Q: The target is a universal stress protein from Vagococcus acidifermentans, though the sequence may cover only one of its domains. The binder is an antibody Fv, a VH paired with a VL.
Target sequence: MISLKEALTLAKNIHHILVGFDGSEQSKKALKHARSLADFAVSRVTVMQVFEPSTFSPSDTIMLEAIKKFHKEEDMRVRKEIRELTKQLDFPETVTVDILTKRGTPKRDIVAYAKHHQVDLIVVGATGTHGVERVLIGSTTSYILNHAHCNVLIVK
Starting design: VH: EVQLVESGGGLVQPGGSLRLSCATSGFTTSSGYESWVRQAPGKGLVWIGEVKIKNGQVNYTPSLKDQFTISRDNAKNTLYLQMNSLRAEDTAVYYCTRPIDNEYGYDRGGFGYWGQGTLVTVSS VL: DIQMTQSPSSLSASVGDRVTITCRASQDVYQHLNWYQQKPGKAPKLLIYYADFLESGVPSRFSGSGSGTDFTFTISSLQPEDIATYYCQQTLVVPYTFGQGTKLEIK

Backbone model:
Amino acid sequence: MISLKEALTLAKNIHHILVGFDGSEQSKKALKHARSLADFAVSRVTVMQVFEPSTFSPSDTIMLEAIKKFHKEEDMRVRKEIRELTKQLDFPETVTVDILTKRGTPKRDIVAYAKHHQVDLIVVGATGTHGVERVLIGSTTSYILNHAHCNVLIVK
Amino acid sequence: EVQLVESGGGLVQPGGSLRLSCATSGFTTSSGYESWVRQAPGKGLVWIGEVKIKNGQVNYTPSLKDQFTISRDNAKNTLYLQMNSLRAEDTAVYYCTRPIDNEYGYDRGGFGYWGQGTLVTVSS
Amino acid sequence: DIQMTQSPSSLSASVGDRVTITCRASQDVYQHLNWYQQKPGKAPKLLIYYADFLESGVPSRFSGSGSGTDFTFTISSLQPEDIATYYCQQTLVVPYTFGQGTKLEIK
Repeated sequence: MISLKEALTLAKNIHHILVGFDGSEQSKKALKHARSLADFAVSRVTVMQVFEPSTFSPSDTIMLEAIKKFHKEEDMRVRKEIRELTKQLDFPETVTVDILTKRGTPKRDIVAYAKHHQVDLIVVGATGTHGVERVLIGSTTSYILNHAHCNVLIVK
Repeated sequence: EVQLVESGGGLVQPGGSLRLSCATSGFTTSSGYESWVRQAPGKGLVWIGEVKIKNGQVNYTPSLKDQFTISRDNAKNTLYLQMNSLRAEDTAVYYCTRPIDNEYGYDRGGFGYWGQGTLVTVSS
Repeated sequence: DIQMTQSPSSLSASVGDRVTITCRASQDVYQHLNWYQQKPGKAPKLLIYYADFLESGVPSRFSGSGSGTDFTFTISSLQPEDIATYYCQQTLVVPYTFGQGTKLEIK
């Protein structure tokens, strides 16, 4: 049986943490855990939110412009929220904190980013904004756990 | 009221060294990043590197890392570029630049503040 | 390093024309893409940041769009003062690379 500090020592070279964020309380807890881990050898924390694609019909040009405006405002609001949260958490000066947003498929895009950007640990909530009471691990988190190239920390 | 003013450019022989300065003023925060960018005559823009104002951490374009050293004197609000072992291909206008501030968290992007540049000519 | 490729390298258009310049990144840069205008003898001027945000004081005829690897810069109605070289730049990862530039001239 090993403590959290012993587990971090065995992992030793966690330099880049990727936090999957969707604004849920569990994703906020995931960010707080990443902050705690940043007291060790971590040099970079990336907070990533992937917005689901729109299913709207493209046949209405006025509706298309409204959707584009909504997506831009959504992106701005989320980036501001994440920036405010990371400021409140007071990451060490030795840690670069990045905020990344994308429209796409959360489970696939988080795994792809981690692979291409040499992420050492993915930190995600057990469920997201769509979690149901009887489900312990959401479908996005389950996919990430099964497909990531690196260790995954699941926060309840 | 925001100003960035480069100085220290001039004529230098191949193999020589030169230190450029960028005096900054009018910024209300002591945080963020400052960068050096160069442009050879008739050519495009090349990012050299940046310094994190608060802690002095520097990132470089890898191919330039051994030749250039970026530093900042926070007491004087002055950014420096030390250039060594200069060659003819280092002839360029050198700019200091700084990202815009915005409340939406667009860090280290959108270089909205630029000096007028200082010319460095490497010629025998 | 992420390579940024602009098309076309040069462009000639008439006043009032719609002008389109493209920028392609060698890797996904998400929306971390900026556009600059540079007139001869002057420093670059930021026009567009984060792919499609118009910088303060920039005329509304300028716009940007795209995400990922393919980005577009548009001047809706070309004016004589728009003669310049235009650059894209990614700011997702160091080094923050620029495109090679597009020189815009009036016919």
Which surface does the starting design hold?

A: A strongly charged one. Numbering runs sequentially along each chain, and binder residues here always carry VH or VL. In the starting model, the VH reaches the target's loop at Glu93 through Lys54 and Asn55, while its third CDR loop lies by Lys80, Arg83 and Asp98. The VL covers the target's helix at Lys72, Asp75, Met76 and Arg79 with Tyr50, Asp52 and Phe53. VL Tyr30 packs on Met48, Leu100, Lys102 and Tyr113, and VL Asp28 forms a salt bridge with Lys102. All of this, structures and binding outcomes alike, is estimated by computation from predicted interfaces; nobody has measured it.

Q: Take two substitutions together, VH Thr28→His in CDR-H1 and VH Lys54→Ala in CDR-H2. Is binding impaired by them?

A: Not at all; a plain gain is predicted, and this becomes the best design so far. His28 makes no steady contact, as Thr28 made none. Lys54 gives up its salt bridge with the target's Glu93, yet Ala54 still packs on Glu93 and Thr94. Nearby, VH Ser31 now packs on Glu93, and VH Lys52 packs on Thr94 and hydrogen-bonds to Thr96. Perhaps the smaller Ala54 leaves its neighbours more room, but the two substitutions came together, so neither can claim the credit.

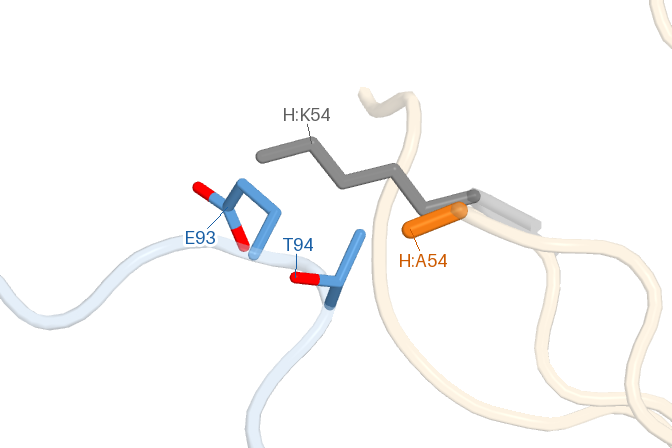
VH Lys54→Ala beside the target's Glu93 and Thr94, with the old side chain gray, the new one orange and target residues blue. The close-ups each come from a single predicted structure, whose polar contacts are dashed; the discussion ignores those that don't recur across predictions.

Q: What happens to binding of the target when the binder carries VH Tyr33→Gln, in CDR-H1?

A: Binding probably deteriorates, and by a large margin, so the best design so far stays. Tyr33 hydrogen-bonds to the target's Thr96. With Gln33, the model finds no placement it can trust. Gln is polar too, so the missing aromatic ring is the likelier problem.

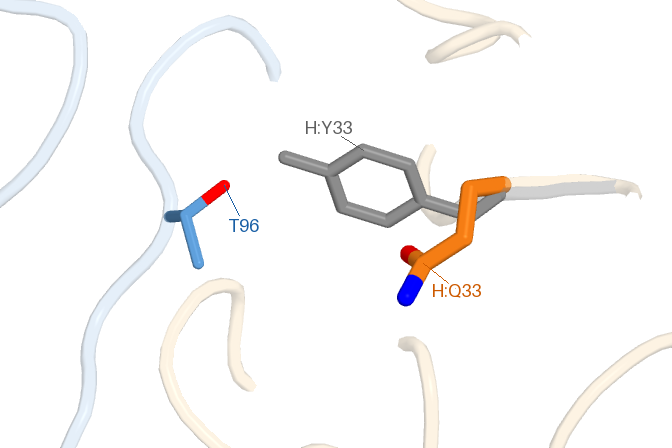
VH Tyr33→Gln near the target's Thr96, laid onto the earlier design's pose.

Q: Thinking about VH Tyr104→Thr for the binder, in CDR-H3. Worth it?

A: Probably not; binding is predicted to fall steeply, and the substitution is dropped. Tyr104 packs on the target's Lys80, whereas the Thr104 design yields no reliable pose. Thr is much shorter, so lost reach may be the reason.

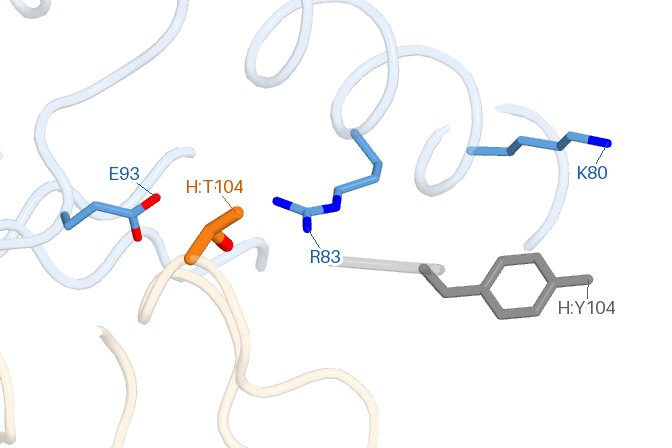
VH Tyr104→Thr near the target's Lys80, Arg83 and Glu93, laid onto the earlier design's pose.

Q: Classify the effect of a pair on interface affinity: VH Lys52→Gly in CDR-H2 with VL Tyr30→Phe in CDR-L1. Enhancing, neutral, or detrimental?

A: Detrimental, by prediction, though not drastically; the pair is not kept. Gly52 has no side chain to replace Lys52's packing on the target's Thr94 or its hydrogen bond to Thr96. VH Asn55 does gain a hydrogen bond to the backbone of Thr94. Phe30 packs on the same four residues as Tyr30: Met48, Leu100, Lys102 and Tyr113. That points towards position 52 as the weak spot, but this design cannot separate the two.

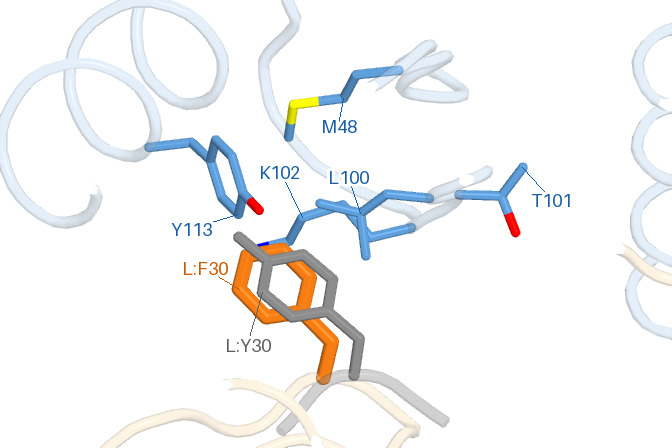
VL Tyr30→Phe among the target's Met48, Leu100, Thr101, Lys102 and Tyr113.

Q: If a variant with both VH Tyr104→Gln and VL Tyr50→Gln, the latter in CDR-L2, were made, would it lose grip on the target?

A: No, its grip is expected to stay about the same, so the best design so far is retained. Gln104 packs on the target's Lys87 instead of Lys80. Tyr50 used its side chain to hydrogen-bond to and pack on Arg79; Gln50 touches Arg79 only through a backbone hydrogen bond. Neighbours may compensate: VL Asp52 gains a salt bridge with Arg79, VL Phe53 packs there, and VL Gln31 hydrogen-bonds to the backbone of Thr101.

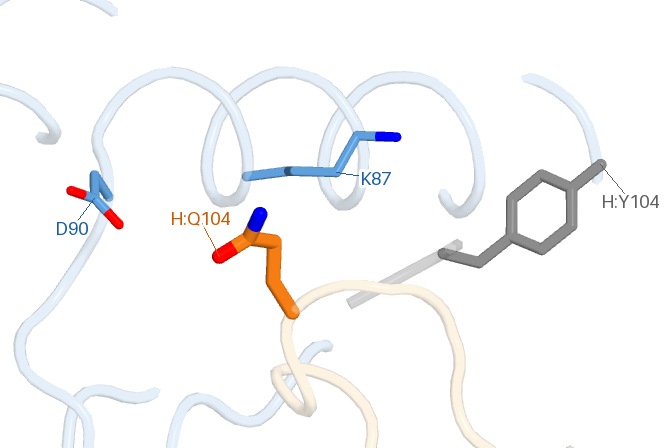
VH Tyr104→Gln near the target's Lys87 and Asp90, with the old binder laid onto the new pose.

Q: Is binding impaired by VH Lys52→Met, on its own?

A: Yes, impaired, according to the prediction, and the best design so far is unchanged. Met52 packs on the target's Thr96 but loses the hydrogen bond Lys52 made there, as well as the packing on Thr94. VH Tyr33 picks up packing on Thr96, while VH Ser31 leaves Glu93 and VL Tyr30 leaves Met48 and Tyr113. Met is long enough but nonpolar, which probably explains the missing bond.

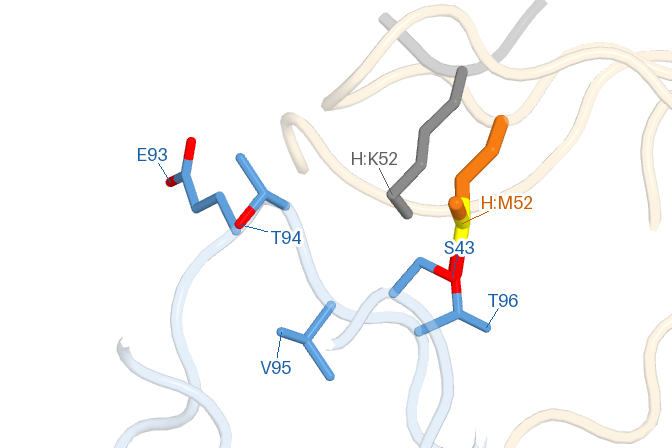
VH Lys52→Met near the target's Ser43, Glu93, Thr94, Val95 and Thr96.

Q: What happens to binding of the target when the binder carries VH Lys52→Tyr?

A: Binding probably deteriorates badly, and Lys52 stays. Its contacts with the target's Thr94 and Thr96 have no dependable replacement, because the Tyr52 model is too uncertain to read. Tyr is polar but bulky and uncharged, which may suit this spot poorly.

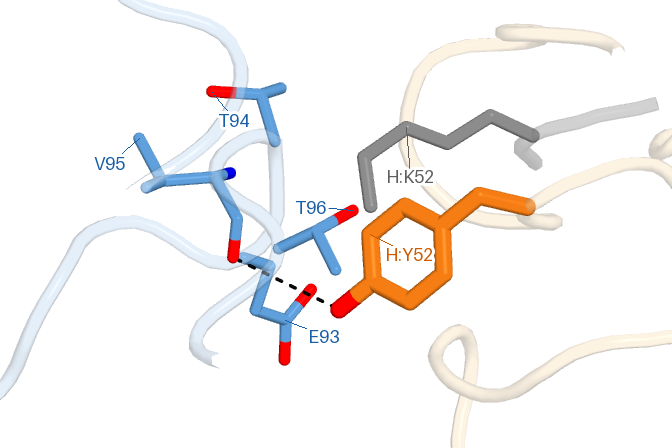
VH Lys52→Tyr near the target's Glu93, Thr94, Val95 and Thr96.

Q: Thinking about VL Asp28→Gly for the binder, in CDR-L1. Worth it?

A: Probably not; a large loss of binding is predicted, and Asp28 is kept. In the best design so far it forms a salt bridge with the target's Lys102. Gly carries no charge to offer Lys102, a likely reason that the predicted complex loses its definition.

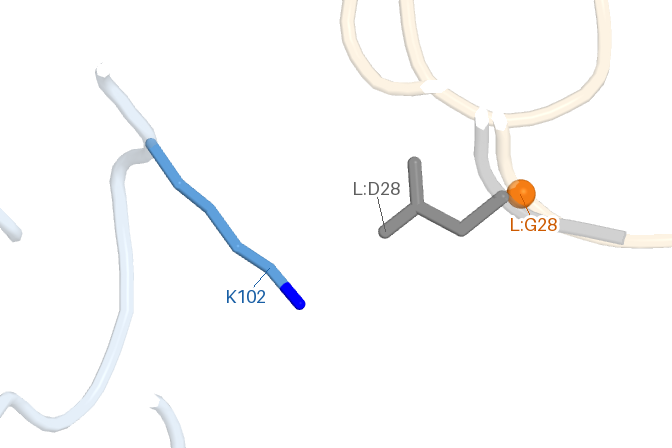
VL Asp28→Gly near the target's Lys102, laid onto the earlier design's pose.

Q: Classify the effect of VH Ser31→Asp, in CDR-H1, on interface affinity: enhancing, neutral, or detrimental?

A: Detrimental, and strongly so in the prediction; the substitution is not carried forward. Ser31 hydrogen-bonds to and packs on the target's Glu93. Asp31 would bring a negative charge towards that negative residue, so repulsion is the natural suspect. No trustworthy pose remains to confirm it.

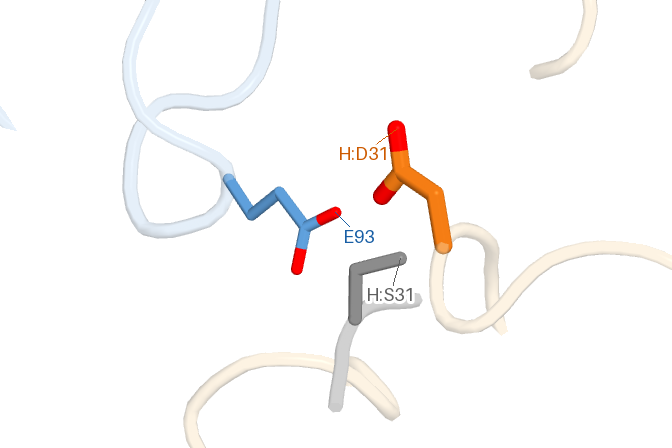
VH Ser31→Asp beside the target's Glu93.

Q: If the VH Lys52→Asn variant were made, would it lose grip on the target?

A: Yes, its grip is predicted to loosen greatly, so Lys52 remains. Asn can hydrogen-bond, but it is shorter than Lys and uncharged, and probably cannot stand in for the contacts with the target's Thr94 and Thr96. The modelled interface is not reliable enough to show what Asn52 does instead.

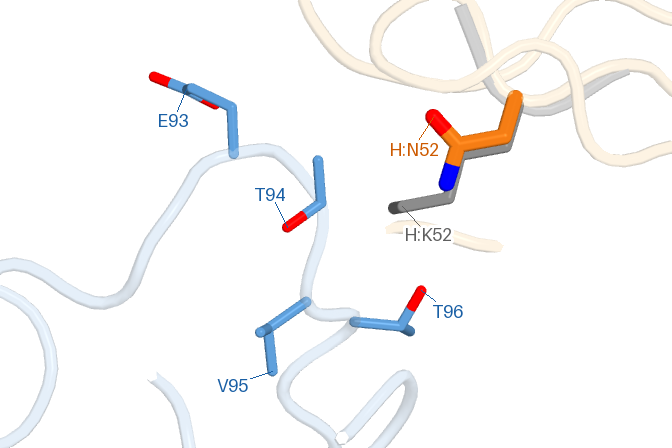
VH Lys52→Asn near the target's Glu93, Thr94, Val95 and Thr96, laid onto the earlier design's pose.

Q: Is binding impaired by VL Tyr30→Gln?

A: Yes, severely, by prediction, and the best design so far stands. Tyr30 packs on the target's Met48, Leu100, Lys102 and Tyr113. Gln has no aromatic ring to lay against that mostly greasy patch, which probably matters, and the model no longer places the binder with any certainty.

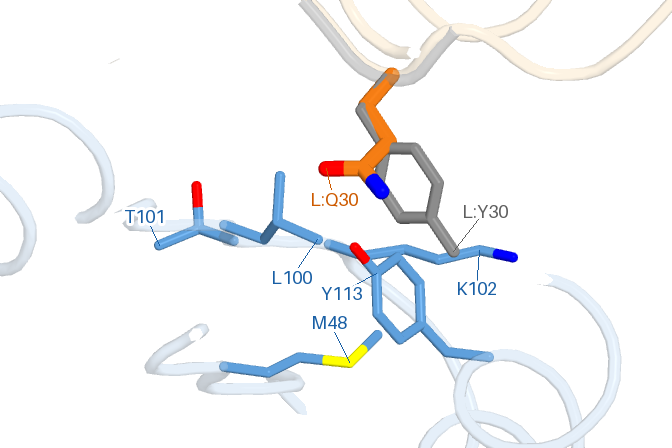
VL Tyr30→Gln among the target's Met48, Leu100, Thr101, Lys102 and Tyr113, laid onto the earlier design's pose.

Q: What happens to binding of the target when the binder carries VH Asp107→Arg, in CDR-H3?

A: Binding probably deteriorates sharply, so Asp107 stays. The contacts do not explain this. Asp107 sits near the target's Asp98, a like charge, and Arg might have been expected to help. Instead, the predicted pose becomes unreliable.

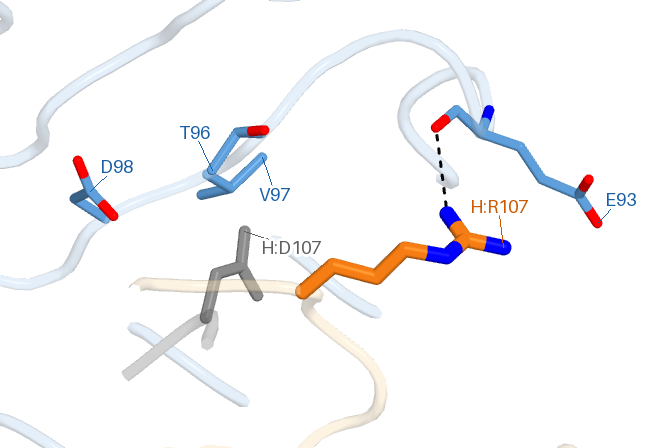
VH Asp107→Arg near the target's Glu93, Thr96, Val97 and Asp98.

Q: Thinking about VL Gln31→Lys for the binder, in CDR-L1. Worth it?

A: Probably, yes. A large gain in binding is predicted, and this becomes the best design so far. Gln31 hydrogen-bonds to and packs on the target's Arg79; Lys31 instead forms a salt bridge with Asp75. That pairing of opposite charges is a plausible source of the gain. VH Tyr106 also gains packing on Arg83 and Ile99 and a hydrogen bond to Thr86, while VL Tyr30 no longer packs on Met48.

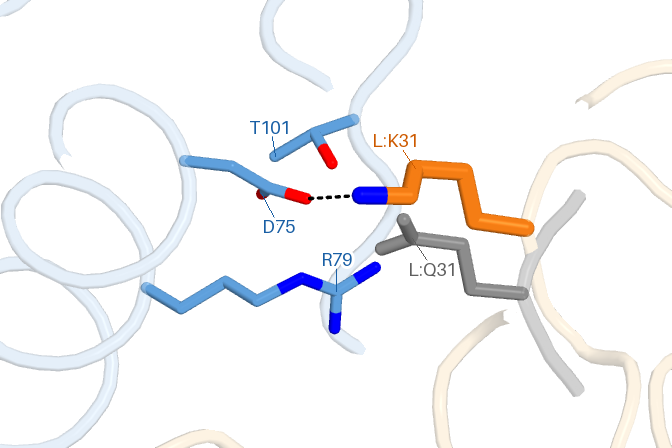
VL Gln31→Lys near the target's Asp75, Arg79 and Thr101.

Q: Classify the effect of VL Leu92→Asp, in CDR-L3, on interface affinity: enhancing, neutral, or detrimental?

A: Enhancing, by a plain margin in the prediction, and it is carried forward as the best design so far. Leu92 only packs on the target's His117; Asp92 packs there and hydrogen-bonds to it, something a nonpolar Leu side chain cannot do. VL Tyr30 joins in against His117, and VH Lys52 gains a hydrogen bond to the backbone of Ser43. There are losses too: VL Asp28 gives up its salt bridge with Lys102, and VH Tyr106 its packing on Lys87.

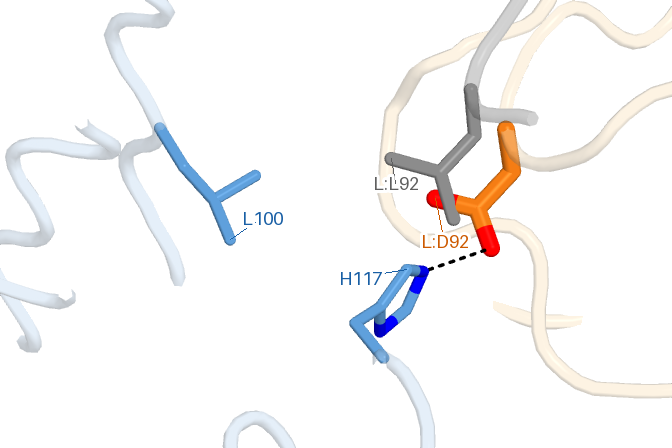
VL Leu92→Asp near the target's Leu100 and His117.

Q: If the VH Arg108→Gly variant were made, in CDR-H3, would it lose grip on the target?

A: Yes, its grip is predicted to loosen drastically, and Arg108 is kept. It forms a salt bridge with the target's Asp98, despite lying close to the like-charged Arg44. Gly has no charge to pair with Asp98, which probably accounts for much of the loss.

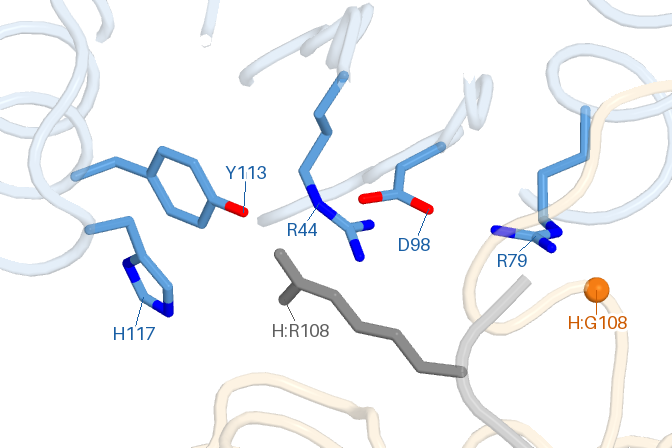
VH Arg108→Gly near the target's Arg44, Arg79, Asp98, Tyr113 and His117, laid onto the earlier design's pose.

Q: Which design ends up as the overall best?

A: The one carrying VH Thr28→His, VH Lys54→Ala, VL Gln31→Lys and VL Leu92→Asp. It is predicted to bind far better than the starting design.
Final design: VH: EVQLVESGGGLVQPGGSLRLSCATSGFHTSSGYESWVRQAPGKGLVWIGEVKIANGQVNYTPSLKDQFTISRDNAKNTLYLQMNSLRAEDTAVYYCTRPIDNEYGYDRGGFGYWGQGTLVTVSS VL: DIQMTQSPSSLSASVGDRVTITCRASQDVYKHLNWYQQKPGKAPKLLIYYADFLESGVPSRFSGSGSGTDFTFTISSLQPEDIATYYCQQTDVVPYTFGQGTKLEIK

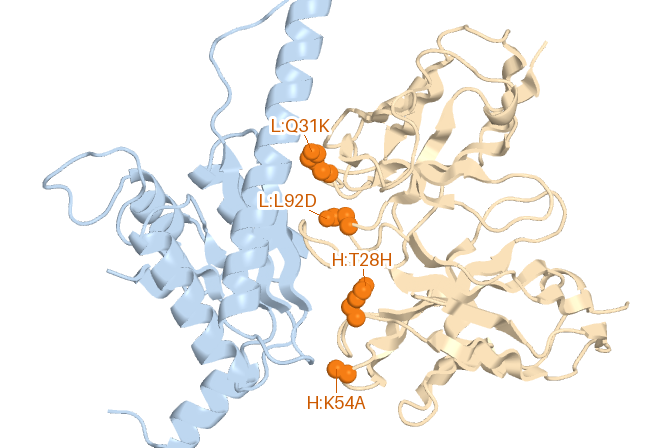
The whole final complex, target pale blue and binder pale orange, with side chains that differ from the start as orange spheres.

Q: So what does this target want from a binder?

A: The predictions favor matching its charges one by one. Near the target's Glu93, they favor a small, uncharged residue at VH 31, where Asp fares badly. VH 54 can do without its positive charge, at least alongside His28. VH 52 wants Lys, which reaches Thr94, Thr96 and the backbone of Ser43; Met, Tyr and Asn all do worse alone, as does Gly paired with VL Phe30. Beside it, VH 33 favors Tyr over Gln.

At Asp98, the predictions favor keeping the positive charge of VH Arg108. VH Asp107 is also best kept, for reasons the contacts leave open. VH 104 seems to need reach more than a ring: Thr fails, while Gln holds level, though only tested together with VL Tyr50→Gln.

On the VL side, position 30 favors an aromatic residue against Leu100, Lys102, Tyr113 and His117. Phe keeps the early packing but was never tested alone, and Gln fails. Lys at 31 suits Asp75, and Asp at 92 suits His117. Asp28 is safer than Gly, although its salt bridge with Lys102 is absent from the final model, so its role there is uncertain. Above all, avoid placing a negative charge against Glu93, or stripping away the side chains that hold Thr96, Asp98 and the patch around Leu100.